The target is a dinitrogenase iron-molybdenum cofactor biosynthesis domain-containing protein from Lachnospiraceae: MSYRIAIGTIDGVEVTEHFGQGKSFQILEIDQQSDEIRLLGSIEVVHSEHCGSGHDENLIQEKIQAFLDWNVIAVIVKQIGPRSERMVTKNGIEVLVFSGKIADGLDKIKKFYKRRIF

The starting binder is a 121-residue nanobody: EVQLVESGGGLVQPGGSLRLSCAASGSGSRFLIMAWYRQAPGKGRELVAGILGDIIEYYADSVKGRFTISRDNAKNTLYLQMNSLRPEDTAVYYCAFFGFLGSIDDEEEYWGQGTLVTVSS

The two are predicted to dock like this:
């Protein structure tokens, strides 16, 4: 069994992005059995051909749609505002706040699932 | 605080079916894992089935093809449809919800009190 997490990051090493203004996300897949982590792709919102200049809510919805398209179950960001969090969670995606190295955050997620789901 | 209440347990003959329900009340928190566990007399508690992030279903090998987990988001209720029941499915069944309180460092977990399922001739 595997699951997918979005990480707000510009460098691929640390969780760097605040959700509302963050434009760069990596999509990682974790294999529950092997604990192998694979980078599946990335999201870059700044150069979207799907959205003209617009309201912040349009950019937030674009991120959410990308997470849904990748079947992401959770997004890890440095910070998120209450409105954005409600919009994301309304779509069935959990928001996790974390600062630090991505590897450390992923270790916590892996242990959380392993303690409960094999 | 979230409160979980199971229902739907009972006595059933081998080959029969039961549907367990787990109603969640309290805060509108979201959870990364919603699951059913069971504990047979004299044995440890084991995972039966789970839903991860509303989209990924997991089943123990012993129940695959016989049990179906599902969720009704509008009613905030988790279900377990149990078909082709066997005597070895006899146990107290618990629902459990696991997640985080916003920060990845703040885990939360909630358990129901359990519902007894007895599969016997």
């Amino acid at each position: 069994m595997s699951y997918r997490i979005a990480i707000g990051t510009i460098d691929g090493v640390e969780v760097t992005e605040h959700f509302g203004q963050g434009k760069s996300f990596q999509i990682l897949e974790i294999d529950q059995q092997s604990d192998e982590i694979r980078l599946l792709g990335s999201i870059e919102v700044v150069h979207s051909e799907h959205c003209g200049s617009g309201h912040d809510e349009n950019l937030i919805q674009e991120k959410i749609q990308a997470f849904l398209d990748w079947n992401v179950i959770a997004v890890i960001v440095k910070q998120i505002g209450p409105r954005s969090e409600r919009m994301v969670t309304k779509n069935g995606i959990e928001v996790l706040v974390f600062s630090g190295k991505i590897a450390d955050g992923l270790d916590k997620i892996k242990k959380f699932y392993k303690r409960r789901i094999f | 605080e979230v409160q979980l209440v199971e229902s739907g347990g009972g006595l059933v003959q081998p080959g029969g079916s039961l549907r367990l329900s787990c109603a969640a009340s309290g805060s509108g928190s979201r959870f990364l894992i919603m699951a059913w566990y069971r504990q047979a007399p004299g044995k440890g508690r084991e995972l039966v089935a789970g839903i991860l992030g509303d989209i990924i279903e997991y089943y123990a090998d012993s129940v695959k093809g016989r049990f179906t987990i599902s969720r009704d988001n509008a009613k905030n209720t988790l279900y377990l449809q149990m078909n082709s029941l066997r005597p070895e499915d006899t146990a107290v069944y618990y629902c459990a919800f696991f997640g985080f309180l916003g920060s990845i460092d703040d885990e939360e977990e909630y358990w129901g009190q359990g519902t007894l399922v007895t599969v016997s001739s």

The site spans the target's N-terminus, a strand running from E94 to F98, and a helical stretch bearing K108, I109, F112, Y113, R115, R116 and I117. The nanobody meets it with all three binding loops, CDR1 to CDR3, and with framework residues Y37 and L47. Residues are numbered sequentially along each chain, not by an antibody scheme.

All structures and binding outcomes here are computed, not measured. Each trial makes substitutions in the template, meaning the best design so far, and is compared with it.

Q: Does L52I+F98L+E107K leave predicted binding intact?

A: No, it severely impairs predicted binding. In the template, binder L52 touches target M1, Y113 and I117, binder F98 rests on target F112 and R116, and binder E107 forms salt bridges with target R115 and R116. Lysine may be repelled by those arginines, but the variant cannot be placed reliably, and no single substitution can be blamed.

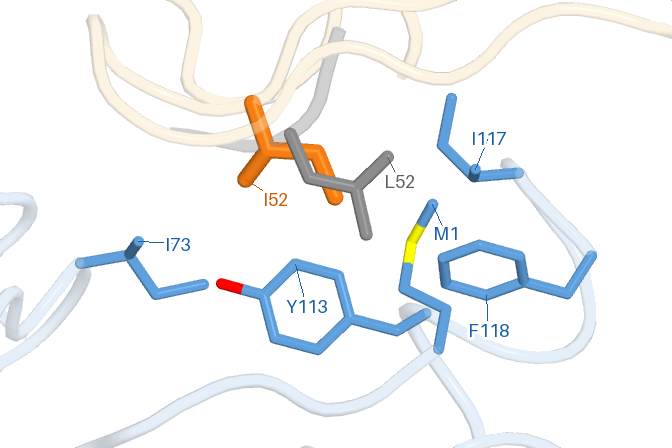
L52I is shown with the old side chain in gray, the new in orange, and target M1, I73, Y113, I117 and F118 in blue. Dashes in these pictures mark polar contacts in a single prediction; the text counts only contacts that most of the models share.

Q: Would R30G+F98R+F100V be predicted to bind more weakly than the template, or more strongly?

A: Far more weakly, by prediction. Binder R30 originally hydrogen-bonds to the backbone of target T89 and G92, while binder F98 and F100 both contact target F112. The variant has no dependable binding geometry. Losing both rings and bringing a positive charge near target R116 are plausible costs.

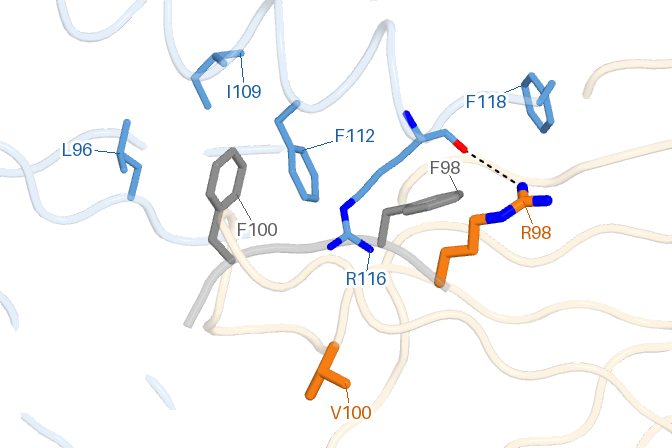
F98R and F100V are shown with target L96, I109, F112, R116 and F118.

Q: What would you expect if R30Y+G99F+F100N were applied to the binder?

A: Expect much weaker binding. Binder G99 only grazes target F112 and may lack room for a ring, while polar asparagine seems ill suited to target L96, I109 and F112, which binder F100 covers. With no trustworthy structure for the variant, both explanations are tentative.

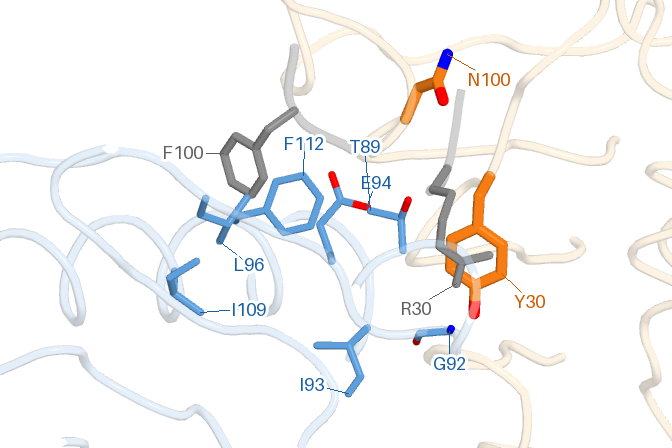
R30Y and F100N, with the variant overlaid on the template's pose, appear near target T89, G92, E94, L96, I109 and F112.

Q: Is Y58F+S103T+I104L predicted to bind the target worse?

A: No, it is predicted to bind better, and it becomes the template. Binder F58 keeps target I117 and adds M1, perhaps because a ring without a hydroxyl suits these nonpolar neighbours. Binder T103, like serine, only brushes target V97. Binder L104 retains target L96, F98, G105 and I109 and the backbone hydrogen bond to V97, but loses K108 in this model. Credit belongs to the combination.

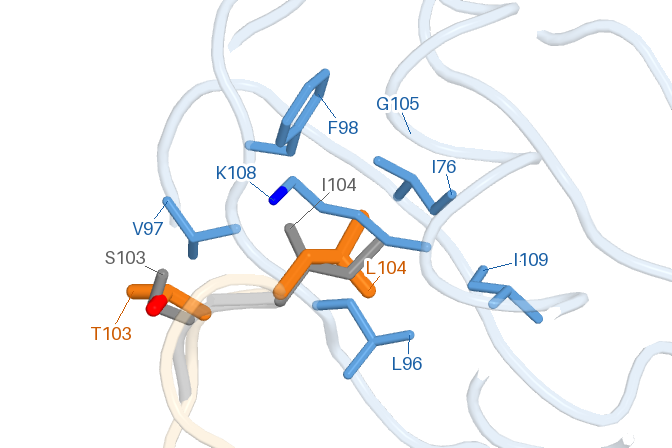
I104L and S103T are shown with target I76, L96, V97, F98, G105, K108 and I109.

Q: Verdict on F100L?

A: Detrimental to predicted binding. Leucine touches target L96 and F112 just as phenylalanine does, and binder L32 even gains contact with target Y113, so the contacts alone do not explain the loss. A broad aromatic ring may cover this patch more fully. The template keeps F100.

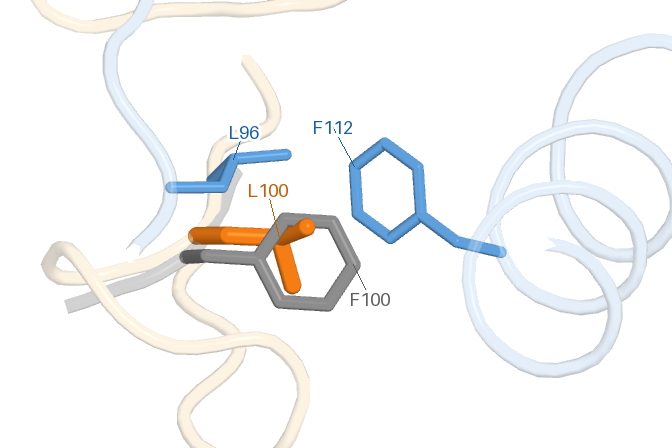
F100L is shown beside target L96 and F112.

Q: Does I33L leave predicted binding intact?

A: Yes, and it improves the prediction, so L33 is carried forward. In CDR1, isoleucine touches target F112, Y113, R116 and I117, whereas leucine keeps only R116. Meanwhile binder L52 gains target Y3. Moving the side chain's branch may let neighbours settle better, though the contacts give no clear reason for the gain.

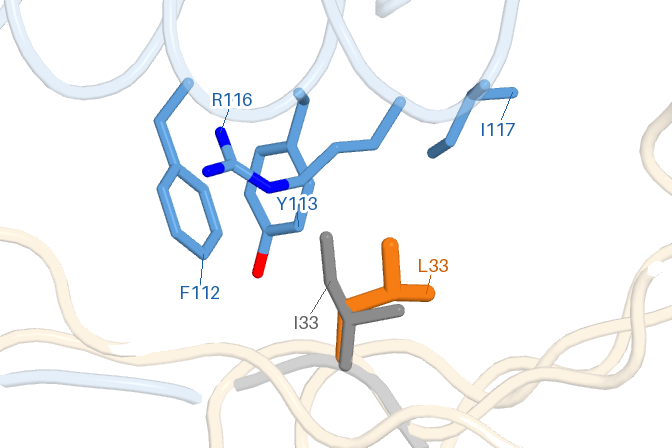
I33L is shown with target F112, Y113, R116 and I117.

Q: Would R30L+L33F+G102S be modelled as weaker than the template, or stronger?

A: Much weaker, the prediction says. Binder L30 adds target E94, binder F33 adds target I117, and binder position 102 stays marginal to target V97. However, binder L32 loses its backbone hydrogen bond to target Y113, and binder L52 trades target M1 for I73. The new side chains may together displace useful neighbours.

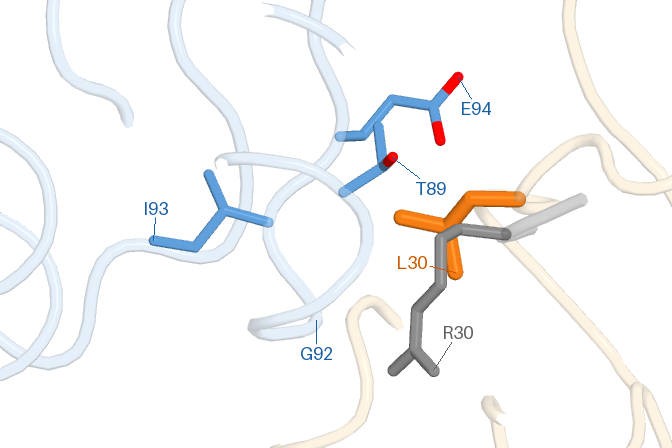
R30L is shown with target T89, G92, I93 and E94.

Q: What would you expect from L32G?

A: Expect far weaker binding. Binder L32 lies against target E94 and F112 and makes a backbone hydrogen bond to Y113, whereas glycine merely skims E94. Some contacts form elsewhere, but binder R30, L52 and L104 lose target T89, M1 and K108, respectively. Leucine probably both fills space and steadies CDR1, which flexible glycine would do poorly.

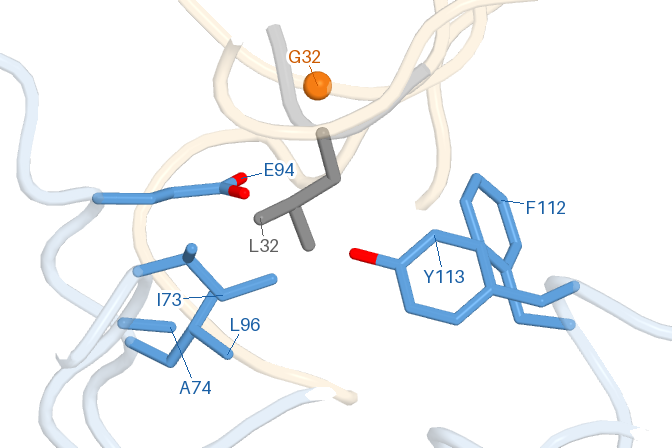
L32G is shown among target I73, A74, E94, L96, F112 and Y113.

Q: Is R30T+L52K+E107Q expected to bind worse?

A: Yes, worse in the model. Binder T30 stays beside target T89 and G92. Binder K52 gains a hydrogen bond to target Q32 but gives up Y3 and I117, and binder Q107 makes hydrogen bonds to target R115 and R116 in place of salt bridges. The lost packing and charge pairing plausibly outweigh the gains, which include binder L33 reaching target F112.

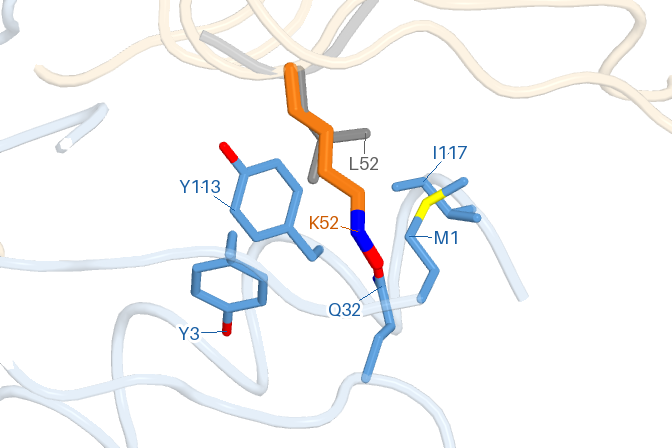
L52K is shown with target M1, Y3, Q32, Y113 and I117.

Q: Verdict on binder F98G?

A: Highly detrimental to predicted binding. The ring of this CDR3 residue sits against target F112 and R116, and without it the binder has no reliable placement. An aromatic face can pack well with both another ring and arginine's flat charged group, so glycine probably leaves a central gap.

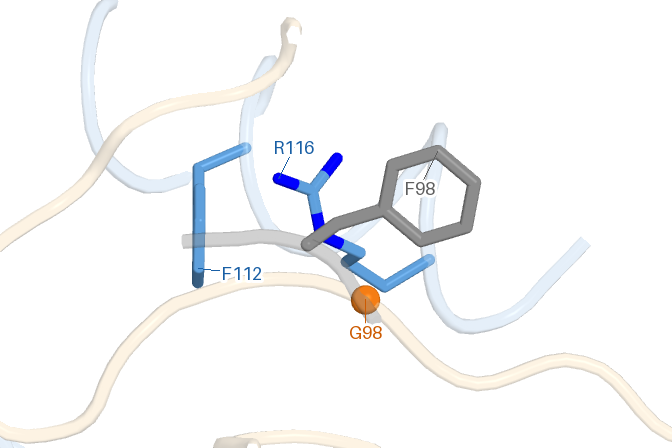
F98G is shown beside target F112 and R116.

Q: Does L52M leave modelled binding intact?

A: Yes, and it strengthens modelled binding, so M52 joins the template. This CDR2 position touches target M1, Y3, Y113 and I117 both before and after, so no new partner explains the gain. Methionine's longer, unbranched chain may adapt better to this largely nonpolar patch.

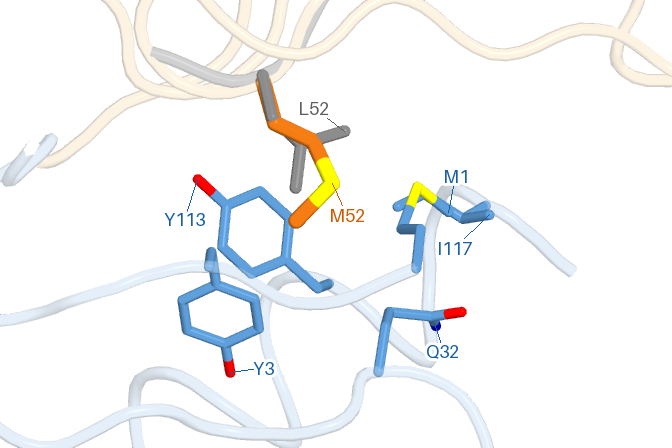
L52M is shown with target M1, Y3, Q32, Y113 and I117.

Q: Would D105E be predicted to bind more weakly than the template, or more strongly?

A: Probably neither, as the predictions are roughly equal. Aspartate and glutamate each form a salt bridge with target K108, whose flexible side chain presumably accommodates the extra length. The template retains D105.

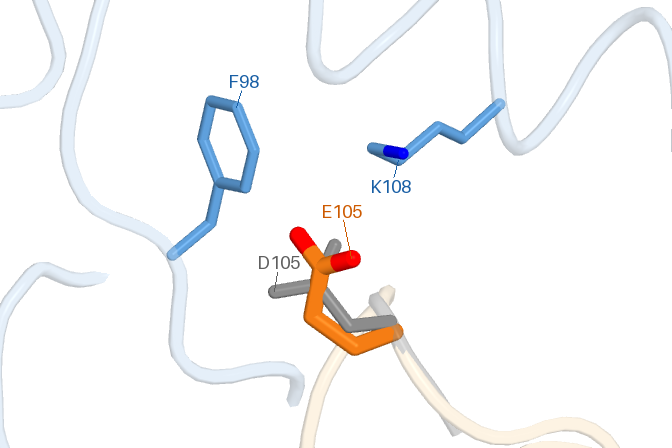
D105E is shown near target F98 and K108.

Q: What would you expect if L32G+M52I+D105N were applied?

A: Expect much weaker binding. Binder G32 loses target F112 and scarcely reaches E94 and Y113. Binder I52 keeps target Y113 and gains I73 but drops M1, Y3 and I117, while binder I55 loses target I73. Binder N105 holds target K108 by a hydrogen bond instead of a salt bridge. L32G alone was already very costly, so the share of the other two is unclear.

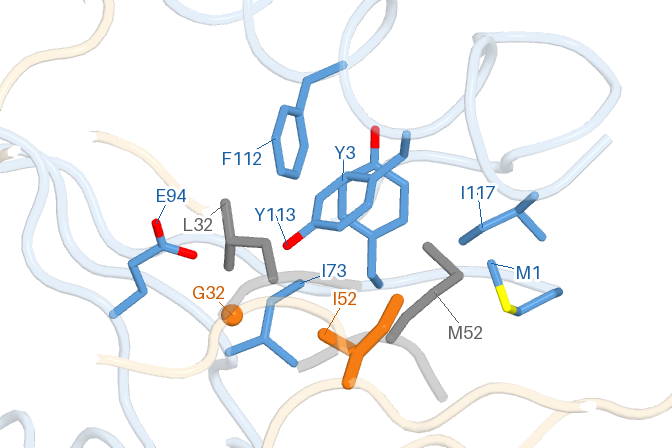
M52I and L32G are shown with target M1, Y3, I73, E94, F112, Y113 and I117.

Q: Is R30H predicted to bind worse?

A: No, about equally by prediction. Arginine touches target T89 and G92 and hydrogen-bonds to the G92 backbone. Histidine touches target G92 and E94 and hydrogen-bonds to the backbone of both. This looks like an even exchange, and R30 stays in the template.

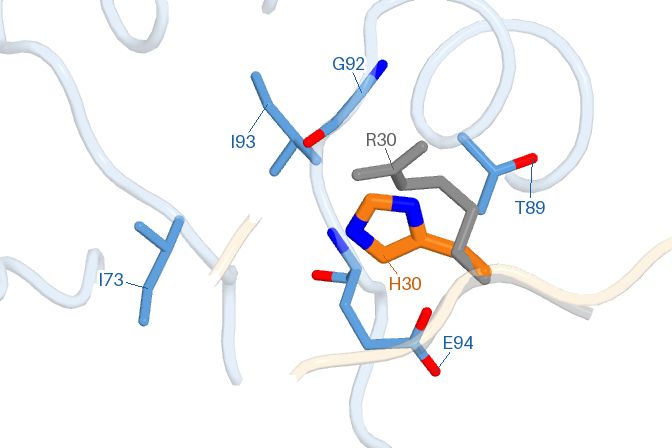
R30H is shown with target I73, T89, G92, I93 and E94.

Q: Verdict on F100Y?

A: Neutral for predicted binding. Tyrosine keeps the contacts with target L96 and F112, and its hydroxyl adds no evident partner. Set beside the poorer result for leucine, this suggests that the ring is what matters. The template is unchanged.

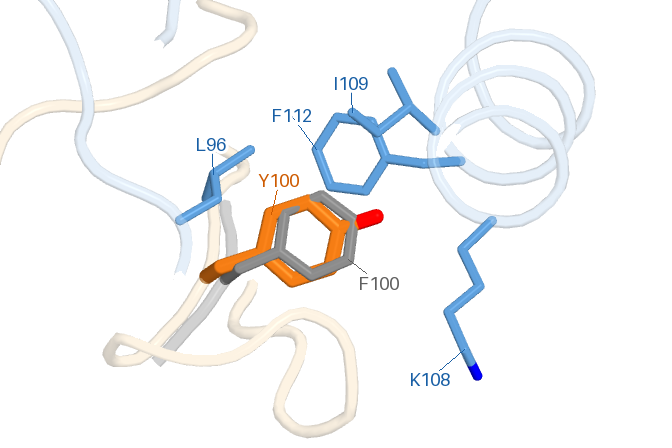
F100Y is shown with target L96, K108, I109 and F112.

Q: Does R30T+F58L+L104G leave predicted binding intact?

A: No, it impairs predicted binding. Binder T30 touches target T89 and E94 but lacks the hydrogen bond to G92, and binder L58 loses target M1. Binder G104 gives up target L96, F98, G105 and I109 and hardly reaches K108. New contacts from binder L32 to target Y113 and binder T103 to target V97 apparently fail to offset the combined losses.

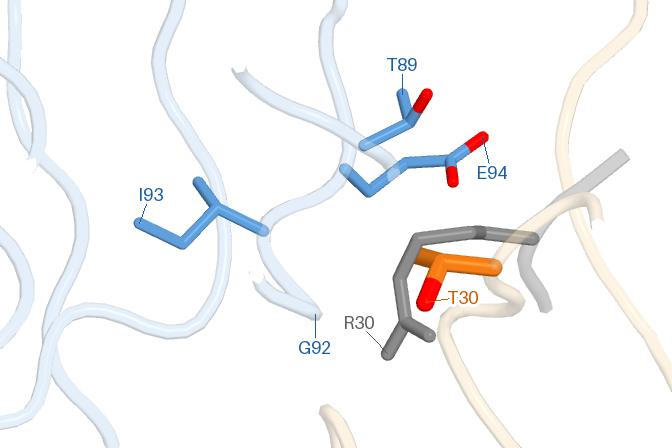
R30T is shown with target T89, G92, I93 and E94.

The best design overall carries I33L+L52M+Y58F+S103T+I104L, has a confidently modelled interface, and is predicted to bind far better than the start: EVQLVESGGGLVQPGGSLRLSCAASGSGSRFLLMAWYRQAPGKGRELVAGIMGDIIEFYADSVKGRFTISRDNAKNTLYLQMNSLRPEDTAVYYCAFFGFLGTLDDEEEYWGQGTLVTVSS

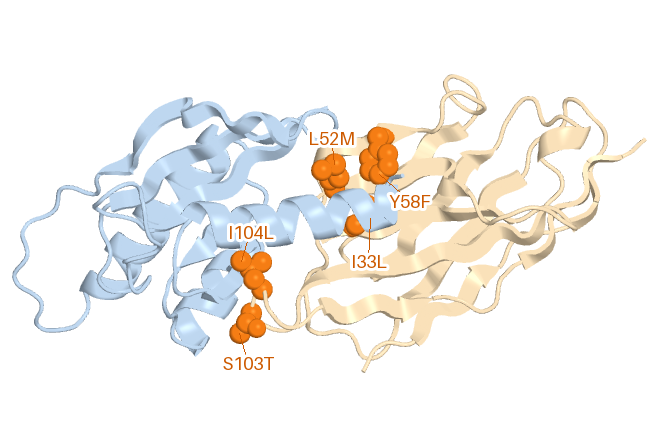
The final complex is shown with the target in pale blue, the binder in pale orange, and side chains that differ from the start as orange spheres.

For this target, the predictions favor a nonpolar core around target F112, with aromatic rings at binder positions 98 and 100 and leucine at 32. Phenylalanine and tyrosine serve about equally at 100. Shape matters nearby, where the binder does better with leucine than isoleucine at 33 and with methionine than leucine at 52. Binder F58, T103 and L104 are favored as a set, with F58 reaching the target's N-terminus and L104 bridging its strand and helix.

Around that core, the favored design pairs binder acids at 105, 107 and 109 with target K108, R115 and R116. Either acid works at binder position 105, and either arginine or histidine at 30 can hydrogen-bond to the target's backbone. The predictions argue against glycine at binder positions 32 or 98 and leucine at 100. Less directly, since the evidence comes from combined substitutions, they discourage positive charge at 52, 98 or 107 and removal of the side chain at 104.